A tryptophan on a short helix lies at the middle of this site on a VapB-type antitoxin from Sulfolobaceae, with other helices to either side. An 84-residue minibinder covers it with strands and loops.

Target: MEPLKVKLSSGKEIVIDENVITVLNKYARTLLTLEGVAKEINLSGWEEAYDLIKSVPSWVLWTPLEMQKRSG

Starting binder: GRTYRVVIKSSEVVEDENGILWEVFTFVDEDGNTLTVEYSENAEYTYIDGPNPAITFIDPDGRTVTIERDIDSPDSRIYYVYIN

Predicted starting complex, target first:
Amino acid sequence: MEPLKVKLSSGKEIVIDENVITVLNKYARTLLTLEGVAKEINLSGWEEAYDLIKSVPSWVLWTPLEMQKRSG
Amino acid sequence: GRTYRVVIKSSEVVEDENGILWEVFTFVDEDGNTLTVEYSENAEYTYIDGPNPAITFIDPDGRTVTIERDIDSPDSRIYYVYIN
Repeated sequence: MEPLKVKLSSGKEIVIDENVITVLNKYARTLLTLEGVAKEINLSGWEEAYDLIKSVPSWVLWTPLEMQKRSG
Repeated sequence: GRTYRVVIKSSEVVEDENGILWEVFTFVDEDGNTLTVEYSENAEYTYIDGPNPAITFIDPDGRTVTIERDIDSPDSRIYYVYIN
């Protein structure tokens, strides 16, 4: 299965791998902030995290990891 | 319908007696009131893609619930929950 990629407004491409999905899933469910997201996946700052979140399909945030593994 | 401006208190995925997974969110408003919403993996739900990603689902009481997080401020911990 080919990895999901998103292209940010800066032109930078981000691979939406398990680590990114885990961090964005956490963002949706905890007090983690945009700055925290940026730090956890090594983005340049909250602006880049904001751009990323606007660019990903909603399931990356809103389908819990436990259900993703279940439904395939 | 009703809009709630809340902060998340907890979330969990639990398995019911039939082996069905549920996600349960508990939110708290400014006044300290709790709002709990839940859906199963078999619920009718729809993803809403950007610019603010959200999920809409039908809860066990037949209500339509939409959840989104405020992404317009970098330090915001606010969620908007819409129940119709």

Nothing here is measured: the structures and the effects on binding are all computed predictions.

The first trial is E41N/P53Y. In the binder's loops, Glu41 forms a salt bridge with target Arg70, and Pro53 rests against target Ile53, Ser58 and Leu61. The pair is predicted to bind worse. Tyr53 gains hydrogen bonds to the target backbone at Lys54 and Val56, but Asn41 loses the salt bridge. That loss, or the loss of proline's rigidity, may outweigh the gain.

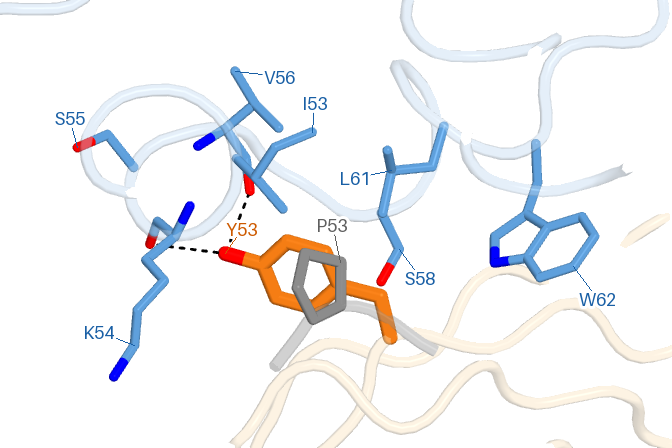
P53Y, old side chain gray and new orange, with target residues including Lys54, Val56 and Leu61 in blue. In every panel, a dashed line is a polar contact in that particular model; some don't hold up in repeat predictions, and the text doesn't count them.

In Y39W/I55V, binder Tyr39 starts out hydrogen-bonded to the backbone of the target's central Trp62, which binder Ile55 also touches. This is computed to be favorable and becomes the running best. Trp39 trades the hydrogen bond for packing across target Pro64 as well as Met67, while Val55 stays on Trp62. The broader ring plausibly suits that nonpolar patch, though neither substitution is tested alone.

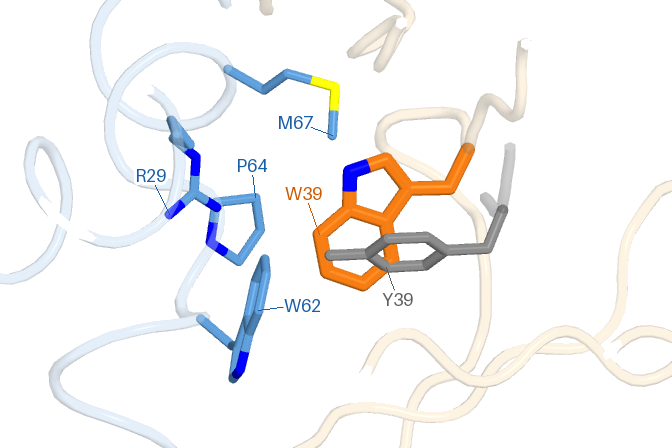
Y39W beside target Trp62, Pro64 and Met67.

Next comes I8L/A54G. On the binder's first strand, Ile8 touches target Arg29 and Thr30, while binder Ala54 bonds through its backbone to target Ser58. The trial is predicted to diminish binding sharply. Leu8 loses Thr30, and Gly54 keeps the backbone bond. Leucine's different branching may fit poorly, and glycine may loosen its strand.

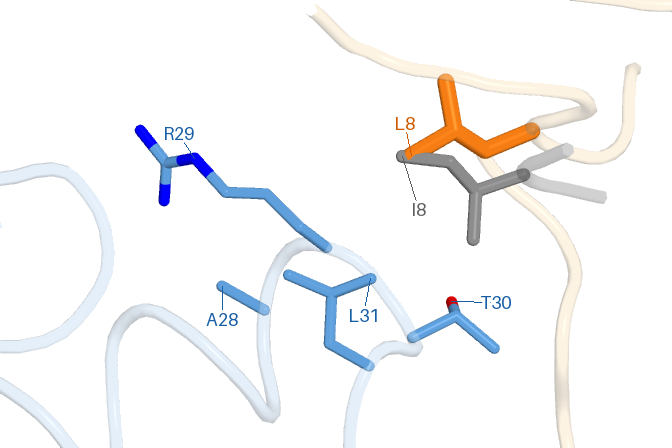
I8L with target Arg29, Thr30 and Leu31.

I8L/L21F pairs the same substitution with one at binder Leu21, which lies against target Met67, Arg70 and Ser71. The result is computed to be unfavorable. Phe21 exchanges Ser71 for target Glu66, and Leu8 again lets go of target Thr30, making the leucine a reasonable suspect.

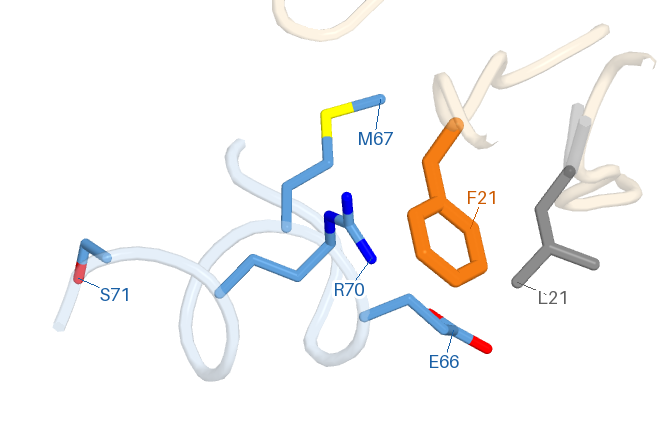
L21F with target Glu66, Met67, Arg70 and Ser71.

F25Y/E41A alters binder Phe25, which sits on target Trp62, and Glu41, now only grazing target Met67 and Ser71. This design is predicted to bind far worse. Tyr25 leaves the tryptophan and hydrogen-bonds to target Arg29, while Ala41 meets target Leu65. The added hydroxyl may be awkward in a nonpolar spot.

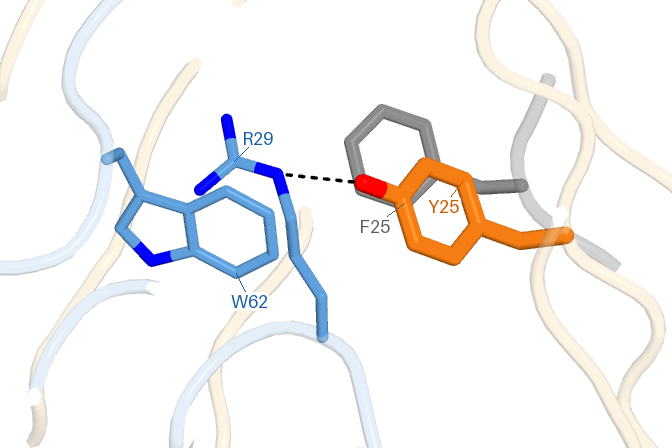
F25Y with target Arg29 and Trp62.

V55I/R77L restores isoleucine where binder Val55 touches target Trp62, and replaces a loop arginine that contacts target Leu31 and bonds to its backbone. Together they are predicted to boost binding, and both carry forward into the running best. Ile55 still touches Trp62, while Leu77 has no lasting target contact. Fuller coverage of the tryptophan could help, but the contacts do not settle the cause.

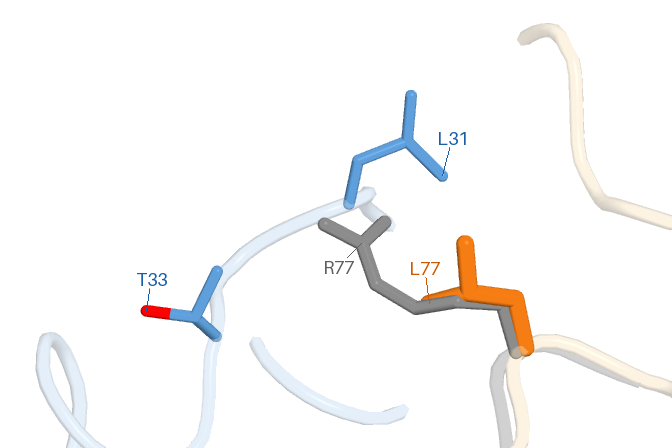
R77L near target Leu31 and Thr33.

Before D49H/R69Q, binder Asp49 touches target Pro57 and hydrogen-bonds to the backbone and side chain of Ser58, while binder Arg69 bonds to target Tyr27. The change is computed to be strongly unfavorable. His49 bonds to the target's Val56 backbone instead, and Gln69 touches Tyr27 without a hydrogen bond. Probably neither replacement reproduces the original polar geometry.

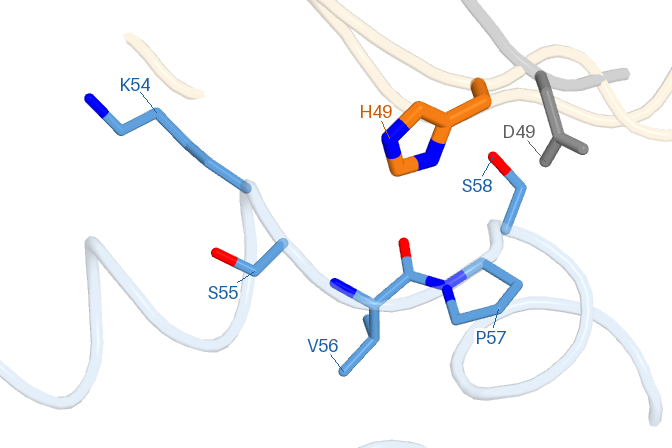
D49H alongside target Val56, Pro57 and Ser58.

E23Q/R69Y again replaces the arginine on target Tyr27, along with binder Glu23, the salt-bridge partner of target Arg29. Much worse binding is predicted. Tyr69 keeps a hydrogen bond to Tyr27 and reaches target Trp62, and Gln23 still hydrogen-bonds to Arg29. Both substitutions remove a charge, which suggests that neutral hydrogen bonds are not enough at one or both positions.

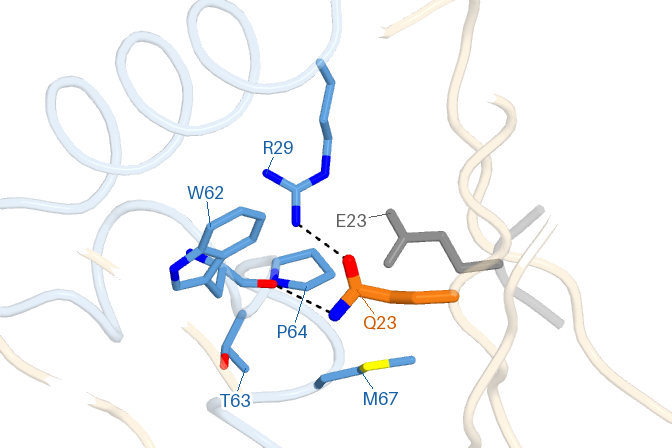
E23Q with target Arg29, Trp62, Pro64 and Met67.

E41R/A54M takes binder Glu41, at the fringe of target Met67 and Ser71, and Ala54, backbone-bonded to target Ser58. It is predicted to diminish binding. Arg41 stays peripheral and Met54 keeps the bond, so the contacts offer no explanation.

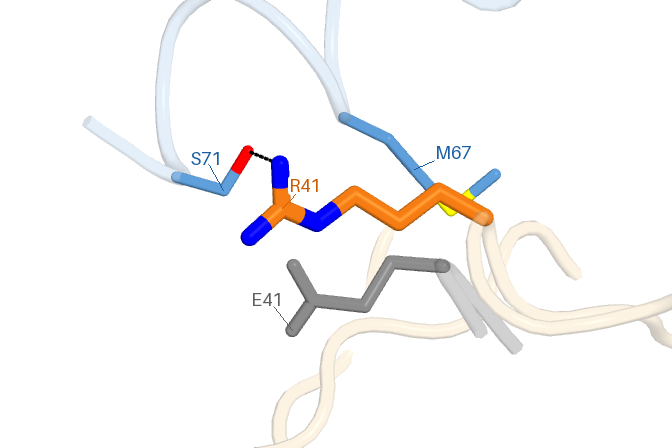
E41R near target Met67 and Ser71.

I8L/F25Y combines earlier substitutions. In the running best, Ile8 spans target Arg29, Thr30 and Leu31, and Phe25 meets target Trp62. The combination is computed to be highly unfavorable. Leu8 retains only Arg29. Tyr25 again bonds to Arg29 but this time stays on Trp62, so leaving the tryptophan cannot explain both tyrosine results. Reduced packing at position 8 and added polarity at 25 may each contribute.

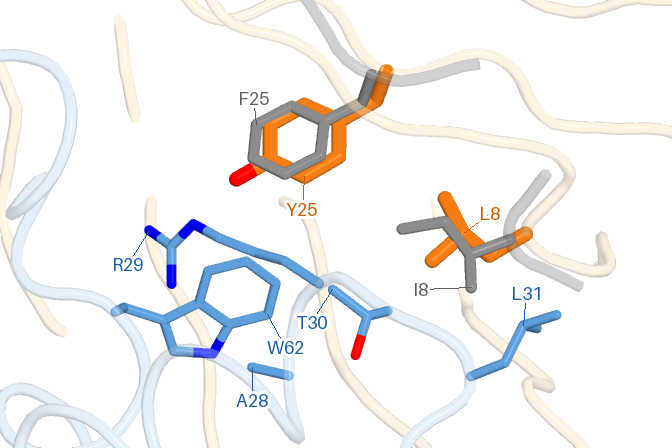
I8L/F25Y with target Arg29, Thr30, Leu31 and Trp62.

In Y45L/P74R, the binder's Tyr45 only brushes target Pro64 and Gln68, whereas its Pro74 lies on target Trp46 and Tyr50. The variant is predicted to bind worse. Leu45 makes no persistent contact. Arg74 gains a salt bridge to target Glu35 and a backbone bond to Leu34, but loses Tyr50. A compact, rigid proline may suit this aromatic surface better.

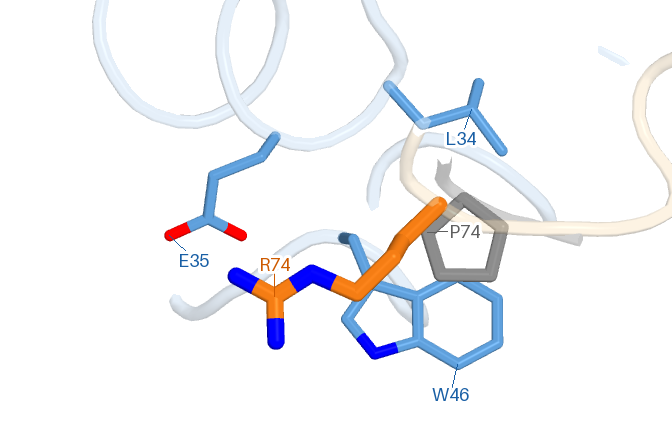
P74R with target Leu34, Glu35 and Trp46, the old binder overlaid on the new pose.

W39F/I55L is a conservative exchange of binder Trp39, on target Pro64 and Met67, and binder Ile55, on target Trp62. Its computed effect is unfavorable. Both new residues keep the same partners, so any explanation presumably lies in finer shape, such as a smaller ring or a shifted branch.

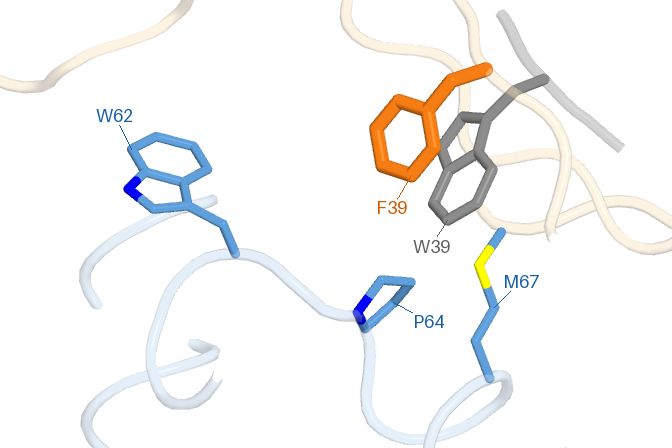
W39F beside target Trp62, Pro64 and Met67.

V13A/L21E involves the binder residues facing the target's last helix: Val13 touches its Glu66, Met67 and Arg70, and Leu21 its Met67, Arg70 and Ser71. The pair is predicted to diminish binding greatly. Ala13 scarcely reaches target Leu65. Glu21 pairs with target Lys69, but both it and binder Glu41 end up near Glu66, so charge repulsion is a likely cost.

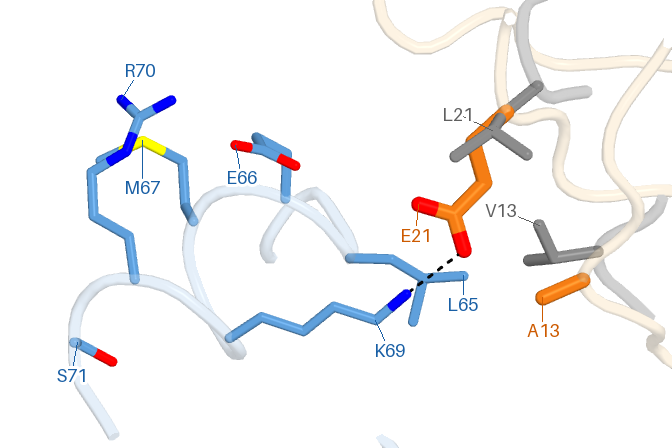
V13A/L21E with target Leu65, Glu66, Lys69 and Arg70.

E41P/I67L changes the binder's peripheral Glu41 together with its Ile67, another neighbor of target Trp62. This one is predicted to bind much worse. Pro41 settles against target Pro64 and Met67, and Leu67 stays on Trp62, but binder Tyr47 loses target Ser58. A constrained loop or altered packing around the tryptophan could be responsible.

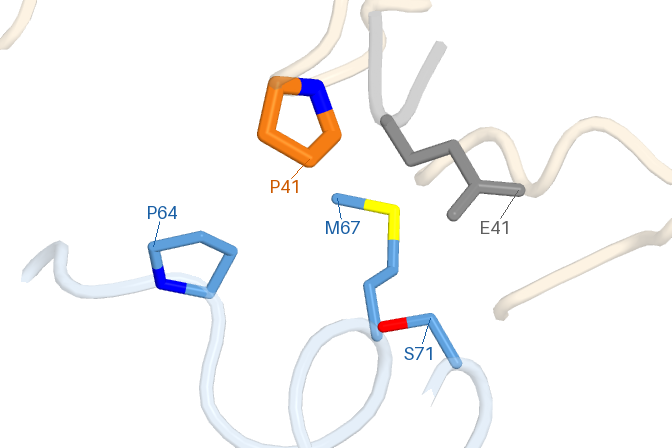
E41P with target Pro64, Met67 and Ser71.

I67P/S73K replaces that same isoleucine on target Trp62, plus binder Ser73, which skims target Tyr50. It is computed to be very unfavorable. Pro67 still touches Trp62, and Lys73 finds no stable partner. Proline lacks a backbone amide hydrogen and may disrupt the strand.

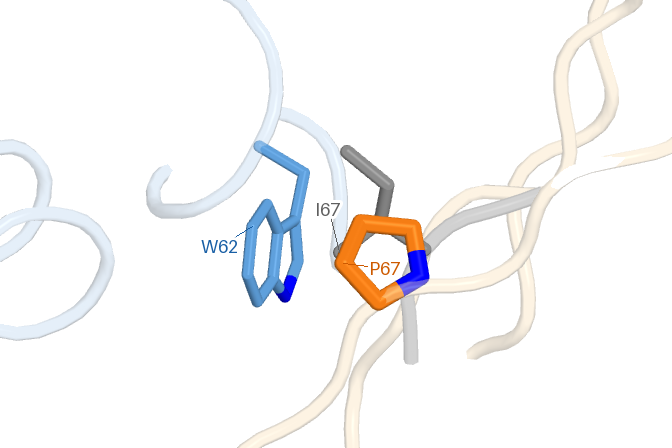
I67P against target Trp62.

V13L/L21K returns to binder Val13 and Leu21, both on target Met67 and Arg70. Predicted binding is essentially unchanged, and the running best is kept. Leu13 now packs against target Leu65, which Lys21 only grazes, and binder Tyr45 bonds to target Glu66. This edge apparently tolerates rearrangement, perhaps because position 13 stays bulky and no acid is added.

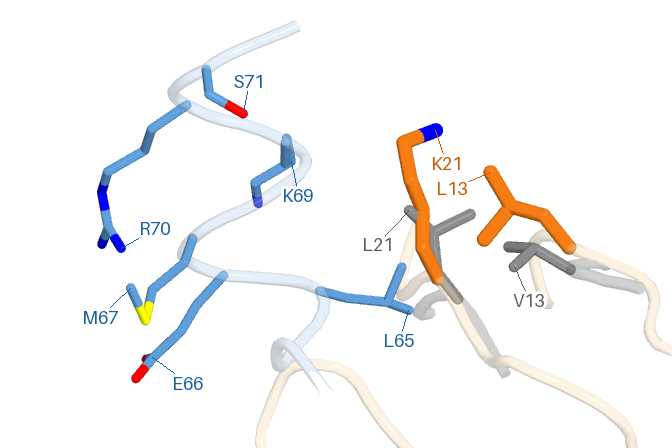
V13L/L21K with target Leu65, Glu66, Met67 and Arg70.

The overall best comes from the V55I/R77L trial. With position 55 restored, it differs from the start only by Y39W/R77L, yet it is predicted to bind far better, with a confidently modelled interface.

Final binder: GRTYRVVIKSSEVVEDENGILWEVFTFVDEDGNTLTVEWSENAEYTYIDGPNPAITFIDPDGRTVTIERDIDSPDSLIYYVYIN

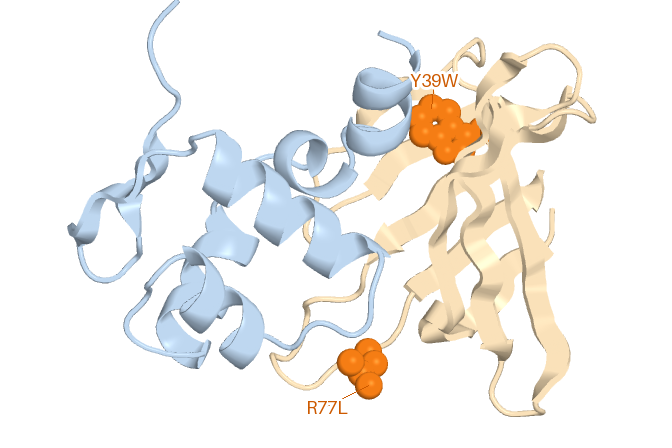
The final complex, target pale blue and binder pale orange, with the Y39W/R77L side chains as orange spheres.

The predictions favor a nonpolar cradle for target Trp62, built from binder Phe25, Tyr47, Ile55, Ile67 and Tyr79, with a large aromatic at binder position 39 covering target Pro64 and Met67. Around it, they favor binder Ile8 against target Arg29 through Leu31, an acid at 23 for target Arg29, aspartate at 49 for target Ser58, arginine at 69 for target Tyr27, and loop prolines at 53 and 74. Binder position 77 needs no target contact, and 13 and 21 allow some variation. They disfavor leucine at 8, a hydroxyl at 25, proline in the strand at 67, and added negative charge near target Glu66. Since the substitutions come in pairs, each single-position preference remains an inference.